A proline with a methionine beside it, set in a surface loop, marks this site on acetyl-CoA synthetase from Streptomyces. Nearby lie a short nonpolar stretch of strand and several charged loop residues. The binder is a 71-residue, three-helix miniprotein. All structures and binding effects here come from evaluating computer-built models, not from measurement.

Target sequence: MTPSSSPRGTTTATPSSGCVAGSATVTHSSGDASVESLCVRSGTTVTVVLEPRSQGSWPQPRSSNPMLALVASSVADGKGGLRVTVRAARIGAASVTWGPENAPLFTLRLSVAAYPVQ

Starting binder: NNPNLSDREYYRLLRKQIRQEFMRRLRKGGREGRRELREFLREMDEYADDPEIRRLFRREKRIFRRWLREN

Predicted complex (target, then binder):
Amino acid sequence: MTPSSSPRGTTTATPSSGCVAGSATVTHSSGDASVESLCVRSGTTVTVVLEPRSQGSWPQPRSSNPMLALVASSVADGKGGLRVTVRAARIGAASVTWGPENAPLFTLRLSVAAYPVQ
Amino acid sequence: NNPNLSDREYYRLLRKQIRQEFMRRLRKGGREGRRELREFLREMDEYADDPEIRRLFRREKRIFRRWLREN
Repeated sequence: MTPSSSPRGTTTATPSSGCVAGSATVTHSSGDASVESLCVRSGTTVTVVLEPRSQGSWPQPRSSNPMLALVASSVADGKGGLRVTVRAARIGAASVTWGPENAPLFTLRLSVAAYPVQ
Repeated sequence: NNPNLSDREYYRLLRKQIRQEFMRRLRKGGREGRRELREFLREMDEYADDPEIRRLFRREKRIFRRWLREN
């Protein structure tokens, strides 16, 4: 009766449907899309794992609105990768961007939603 | 006694990152930069319903407002 189902994609991002609560992890390689979107609930910690680039290191990220999405840590892994944590503190939308504003290397668009009322 | 270290670290990081975003908009300048700074100030007021947050940003908000009047 129950057919098996395969995972849909890669481990680079969570599915776009539904909002993740508690914790979320986004893994990004330079071959992936340069813009990713993620919906999380307020209070979620988002971990962004940036895999090493073929040339150069990852610059430090910045949040368009730190009141909504705060960069809590950004630590190089010693092999050219970068591990970043973002705290989604308030409802709204913000972007976390690596690289220059006119030519970003990667942009994570966060939508922060309220926790469901019980 | 025991202070809430995560709260203190959170507000310290928040203040630093808000200052960085303020400076980025300042460097942009012009009408666009001014509009973005005014929006930033308005958002600070909307999210500062907590007395501790309000106190944290009081001086920075005064600096932002004075700067906007002069520019």

Each candidate is compared with the working design, the best so far, and its replacements are kept only where stated. Every residue discussed with a number of 62 or higher belongs to the target, and the rest belong to the binder.

Problem: Binder I18, in helix 1, rests on target P66, while E43, in helix 2, grazes N65 and M67. What does I18V/E43D do?

Solution: The pair is predicted to be beneficial and enters the working design. V18 still meets P66, and D43 grazes only N65. Binder R24 now lies against R62 and F40 against N65, though E36 nears the like-charged E101. Shorter side chains may let the helices settle closer, but neither replacement can be credited alone.

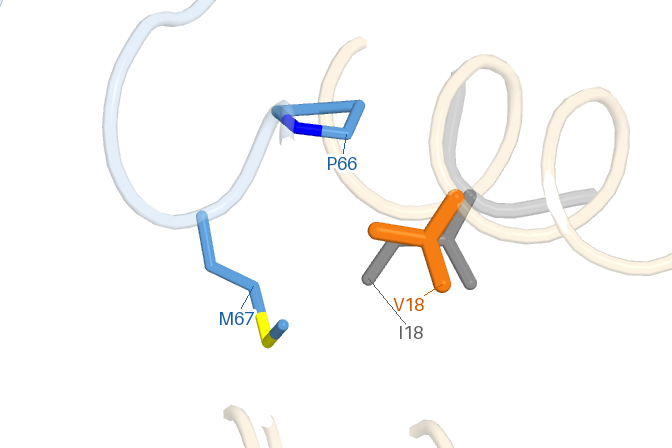
I18V near target P66 and M67, with the old side chain gray, the new one orange and target residues blue. Throughout, dashed lines are the polar contacts of just the one model drawn; the text follows the consensus of the predictions, so the two can differ.

Problem: Binder R24 lies against target R62 and forms a salt bridge with E101, while R25 hydrogen-bonds to the S64 backbone. How does R24K/R25E fare?

Solution: It is predicted to be strongly deleterious. K24 keeps the arginine's contacts, but E25 gives up the backbone bond and brings negative charge near E101, a plausible source of repulsion. Binder Y10 also loses its hydrogen bond to R90, and a new salt bridge from E21 to R62 does not compensate.

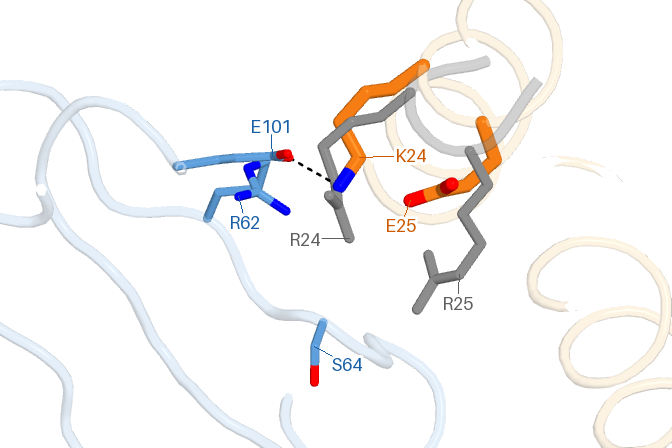
R24K/R25E with target R62, S64 and E101.

Problem: Binder L13 covers target L70 and A72, and R24 meets R62 and E101. What follows from L13A/R24G?

Solution: A deleterious effect is predicted. A13 reaches only L70, and G24 has no stable partner, although E21 gains a salt bridge to R62. Reduced nonpolar coverage, the missing link to E101 and glycine's tendency to loosen helices could all contribute.

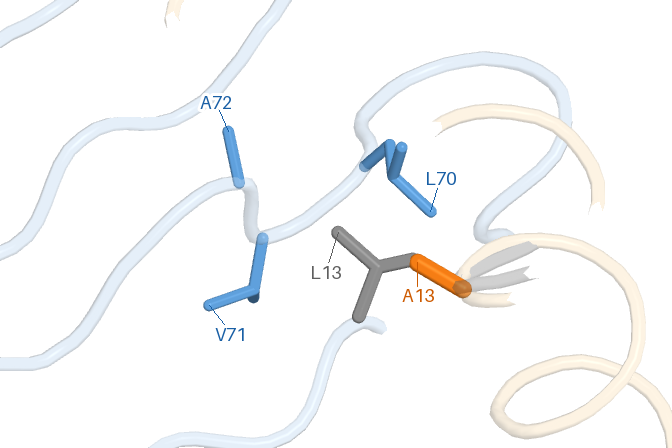
L13A beside target L70, V71 and A72.

Problem: Binder E21 lies along target R62, S63 and P66, and F40 sits against N65 and P66. What is the effect of E21S/F40L?

Solution: This candidate is predicted to be deleterious. S21 hydrogen-bonds to the S64 backbone, while L40 only brushes S64 and N65. Both positions leave P66, suggesting that a new polar bond is a poor trade for enclosing the proline ring.

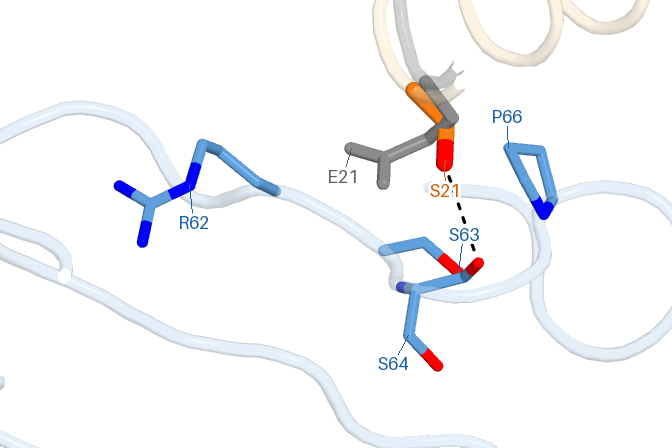
E21S with target R62, S63, S64 and P66.

Problem: Binder L13 contacts target L70 and A72, while Y47 leans on M67 and L68. How does L13W/Y47K compare?

Solution: The prediction is strongly deleterious. W13 retains only L70, and K47 only L68. Tryptophan may be too bulky to lie neatly along the strand, and lysine lacks the broad ring that covered M67.

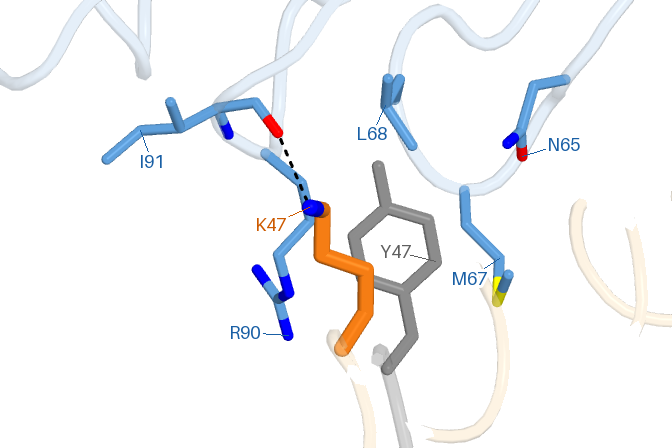
Y47K among target N65, M67, L68, R90 and I91.

Problem: Binder Q17 touches target P66, L70 and V71 and hydrogen-bonds to the V71 backbone, while V18 touches P66. What happens with Q17I/V18W?

Solution: Together they are predicted to be strongly deleterious. I17 stays against P66 and L70, but its side chain cannot hydrogen-bond. W18 leaves P66 and merely skims M67, and binder E21 loses P66 too. An unpartnered backbone group and crowding at the loop are likely costs.

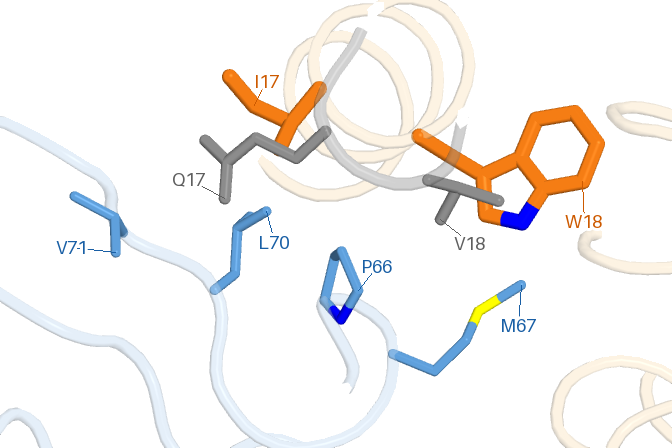
Q17I/V18W with target P66, M67, L70 and V71.

Problem: Binder V18 and E21 share target P66, with E21 also reaching R62 and S63. What does V18Y/E21N bring?

Solution: The change is predicted to be deleterious. Y18 spans P66 and M67, and N21 hydrogen-bonds to the S63 backbone. However, the glutamate's packing disappears, as do the bonds from binder Y10 to R90 and R25 to S64. Accommodating the ring may shift the binder at the expense of other contacts.

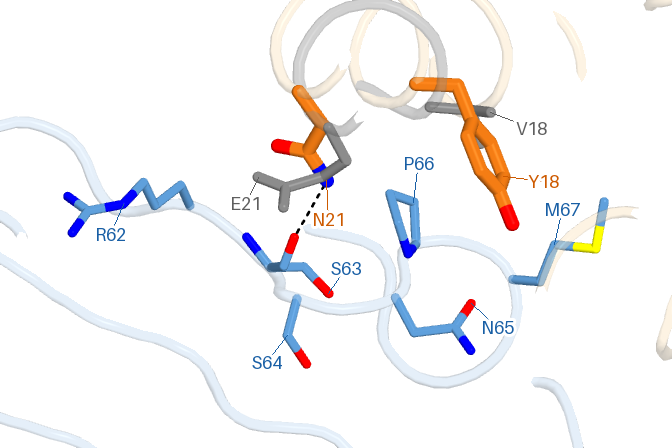
V18Y/E21N along the target loop from R62 to M67.

Problem: Binder L13 sits over target L70 and A72, and Y47 over M67 and L68. Where does L13M/Y47W lead?

Solution: It is predicted to be deleterious. M13 preserves the leucine's contacts, while W47 keeps M67 and exchanges L68 for R90 and I91. Binder Y10 loses its bond to R90, perhaps because the larger ring disturbs that arginine, though the two replacements cannot be separated.

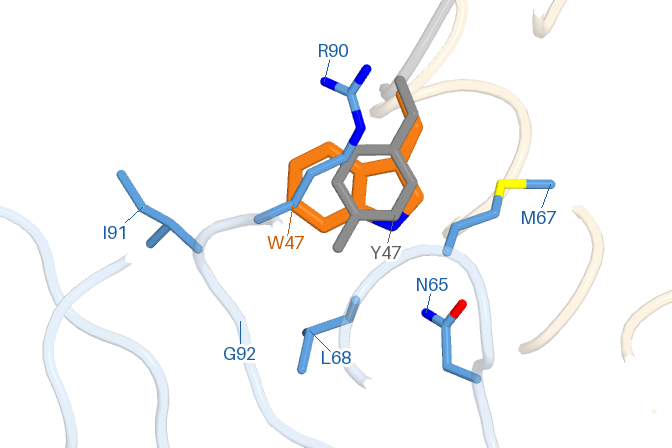
Y47W near target M67, L68, R90 and I91.

Problem: Binder L14 nestles among target P66, M67 and L70, close to where Q17 bonds to the V71 backbone. What comes of L14W/Q17K?

Solution: A strongly deleterious effect is predicted. The binder can no longer be placed reliably, so no new contacts can be read. Tryptophan probably overfills the leucine's space, while lysine puts a charge where a neutral amide fitted.

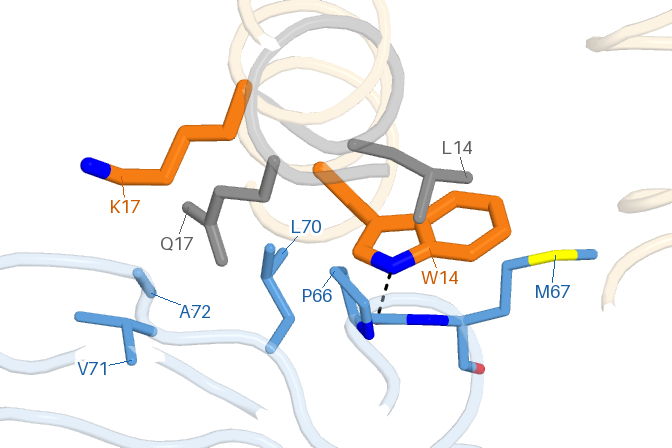
L14W/Q17K with target P66, M67, L70, V71 and A72.

Problem: Binder Y10 lies against target L70 and R87 and hydrogen-bonds to R90, while Q17 meets P66, L70 and V71. How does Y10K/Q17F perform?

Solution: This pair is predicted to be strongly deleterious, and the binder's position becomes uncertain. Chemistry suggests two causes: lysine brings positive charge toward the target's arginines, and phenylalanine has no polar group for the V71 backbone.

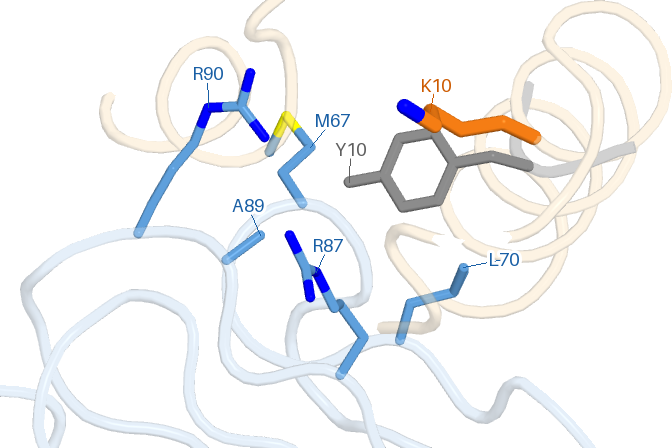
Y10K overlaid on the working design's pose, near target L70, R87, A89 and R90.

Problem: Binder Q17 bonds to the backbone of target V71, and Y47 covers M67 and L68. What results from Q17M/Y47P?

Solution: The candidate is predicted to be strongly deleterious. M17 touches P66 and L70 but loses V71, P47 makes no lasting contact, and binder L14 parts from M67. Beyond the lost hydrogen bond, proline may distort helix 2.

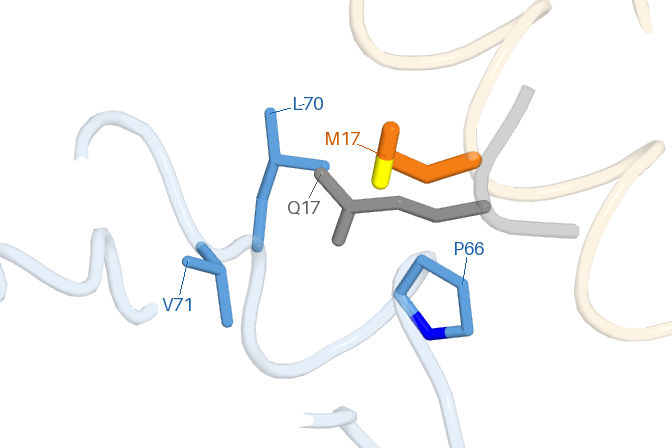
Q17M beside target P66, L70 and V71.

Problem: In helix 2, binder F40 meets target N65 and P66, and Y47 meets M67 and L68. What about F40Y/Y47K?

Solution: The predicted effect is deleterious. Y40 only skims S64, N65 and P66, while K47 here retains M67 and L68. Looser packing on the loop may explain it. The penalty is smaller than for L13W/Y47K, suggesting that, alongside K47, F40Y is easier to accommodate than L13W.

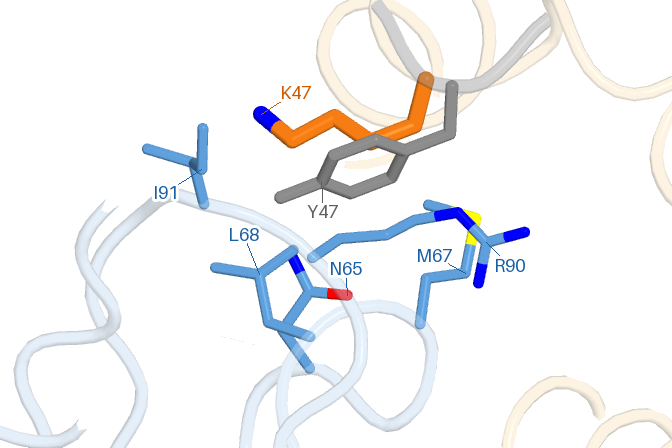
Y47K with target N65, M67, L68, R90 and I91.

Problem: Binder D43 just reaches target N65, and F57, in helix 3, has no consistent target contact. What does D43M/F57L do?

Solution: It is predicted to be beneficial, and both replacements join the working design. M43 lies against N65 and M67, while L57 stays off the target. Binder Y10 gains A89 and Y47 hydrogen-bonds to N65, although R24, R25 and F40 each give up some contact with the loop. Methionine's flexible, nonpolar chain plausibly suits M67, but L57 could also help through the binder's own fold.

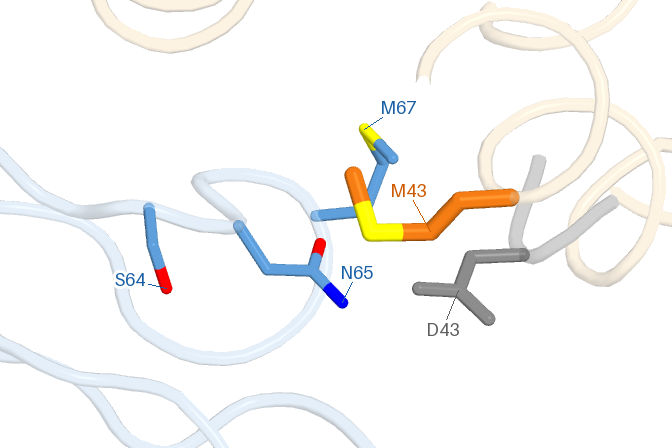
D43M near target S64, N65 and M67.

Problem: Binder Y10 now touches target L70, R87 and A89 and bonds to R90, while Q17 still bonds to V71. How does Y10R/Q17M fare?

Solution: The replacements are predicted to be strongly deleterious, leaving no trustworthy placement of the binder. R10 may be repelled by the target's arginines, and methionine cannot reproduce glutamine's hydrogen bond despite its similar length.

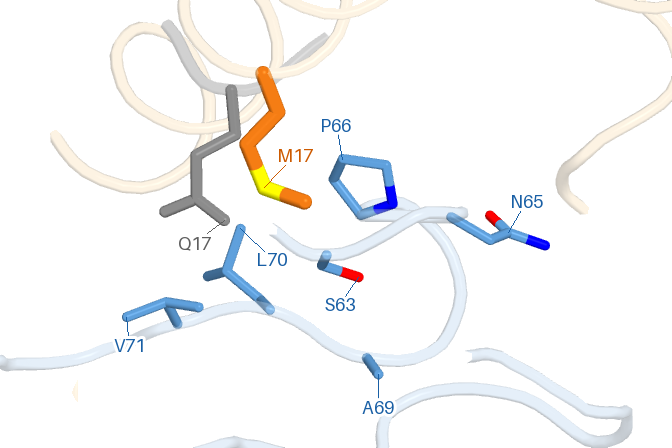
Q17M overlaid on the working design's pose, near target P66, L70 and V71.

Problem: Binder Y10 offers its hydroxyl to target R90, and M43 rests on N65 and M67. What is the effect of Y10F/M43H?

Solution: A deleterious result is predicted. F10 keeps L70 and R87 but loses A89 and R90, H43 makes no stable contact, and binder Y47 loses its bond to N65. Either the missing hydroxyl or the lost methionine packing could be responsible.

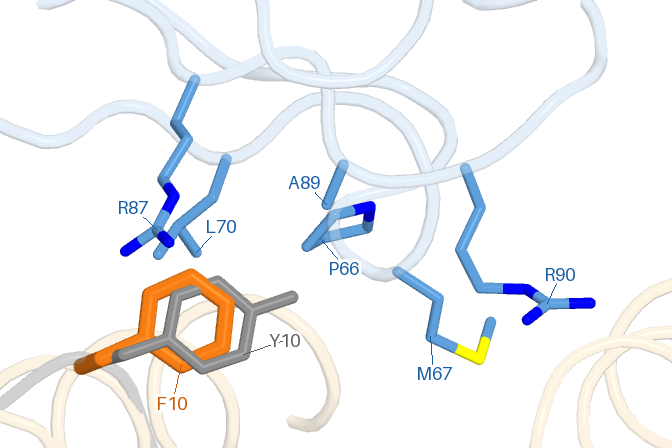
Y10F among target L70, R87, A89 and R90.

Problem: Binder L5, in a loop, touches target A72, while Y47 bonds to N65 and lies against M67 and R90. What happens with L5Y/Y47L?

Solution: This combination is predicted to be deleterious. Y5 comes away from the target. L47 keeps M67 and R90 and bonds to R90 through its backbone, but the N65 bond is gone. Binder Y10 also loses A89 and M43 loses M67, so the cost may be spread across the interface.

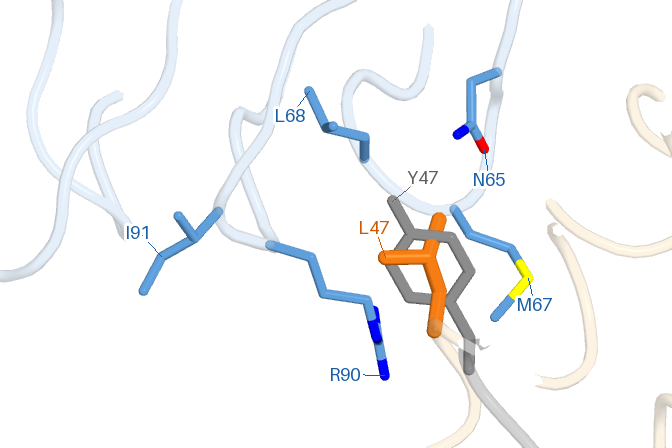
Y47L with target N65, M67, L68, R90 and I91.

Problem: Neither binder M23, in helix 1, nor E60, in helix 3, has a regular target partner. What follows from M23R/E60A?

Solution: The pair is predicted to be beneficial and is carried forward. Neither new residue engages the target. Binder R24 regains its packing against R62, and Y47 loses its bond to N65. These contacts do not explain the gain, which might arise within the binder's helices.

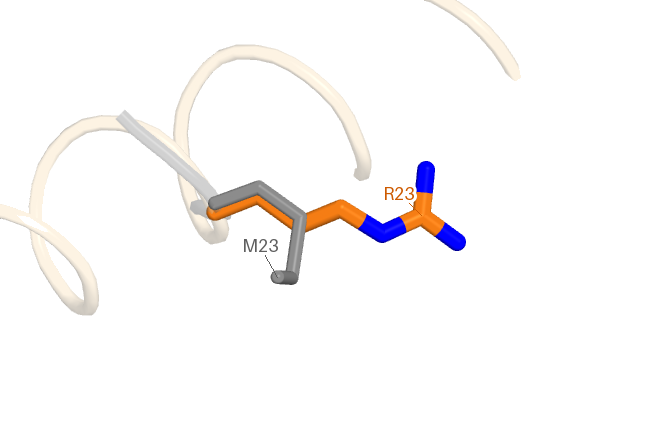
M23R, with no target residue close enough to draw.

Problem: Binder V18 rests on target P66, and K28 forms a salt bridge with E101. How does V18I/K28R compare?

Solution: It is predicted to be strongly deleterious. R28 keeps the salt bridge, but I18 contacts M67 instead of P66, and binder E21 loses its salt bridge to R62. The extra bulk may nudge helix 1 along the loop. Yet isoleucine did reach P66 in the starting binder, so any misfit would depend on its surroundings, and R28 may share the blame.

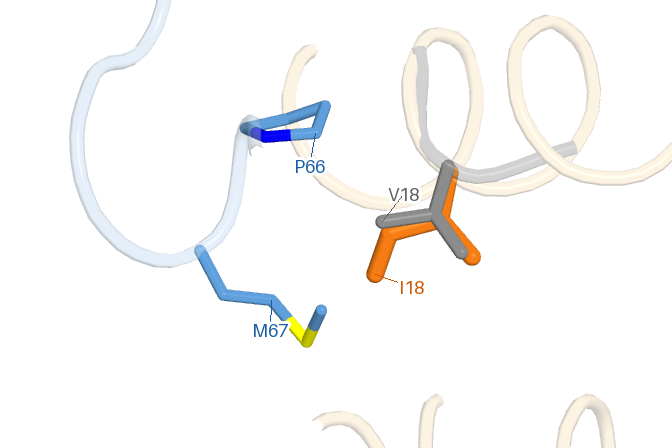
V18I beside target P66 and M67.

The best design overall carries I18V/M23R/E43M/F57L/E60A. It is predicted to be a large improvement on the start, and its interface is modelled with confidence.

Final binder: NNPNLSDREYYRLLRKQVRQEFRRRLRKGGREGRRELREFLRMMDEYADDPEIRRLLRRAKRIFRRWLREN

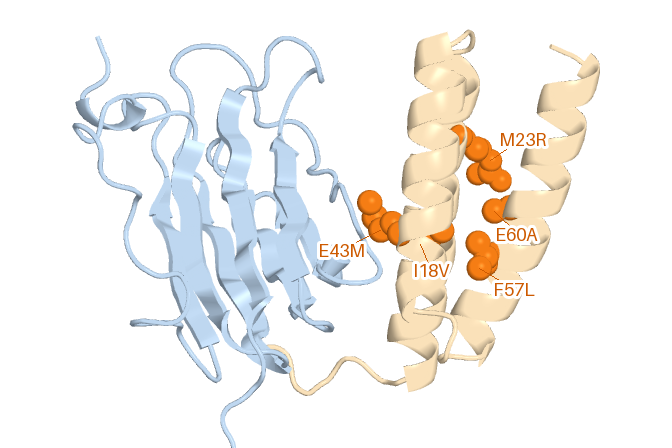
The final complex, with the target pale blue, the binder pale orange and side chains that differ from the start as orange spheres.

The predictions favor a binder that covers target P66, M67 and L70 with closely fitting side chains and places polar partners around them. Because replacements came in pairs, the preference at each position is an inference. Helix 1 carries most of the interface. There the models favor tyrosine at 10, with a ring for L70 and a hydroxyl for R90, leucines at 13 and 14 over the nonpolar patch, and a small valine at 18 against P66. Glutamine at 17 supplies an amide for the V71 backbone, and every candidate lacking it is predicted to be strongly deleterious. Farther along, glutamate at 21 pairs with R62, and positive residues at 24 and 28 face E101.

On helix 2, the favored arrangement has phenylalanine at 40 against P66, with methionines at 43 and 44 and tyrosine at 47 around M67. At the edges, binder L5 meets A72, D50 pairs with R90 and I53 touches M67. The predictions argue against large aromatics at 13, 14 or 18, positive charge at 10 or 47, negative charge at 25, shorter side chains at 21, and glycine or proline in the contacting helices.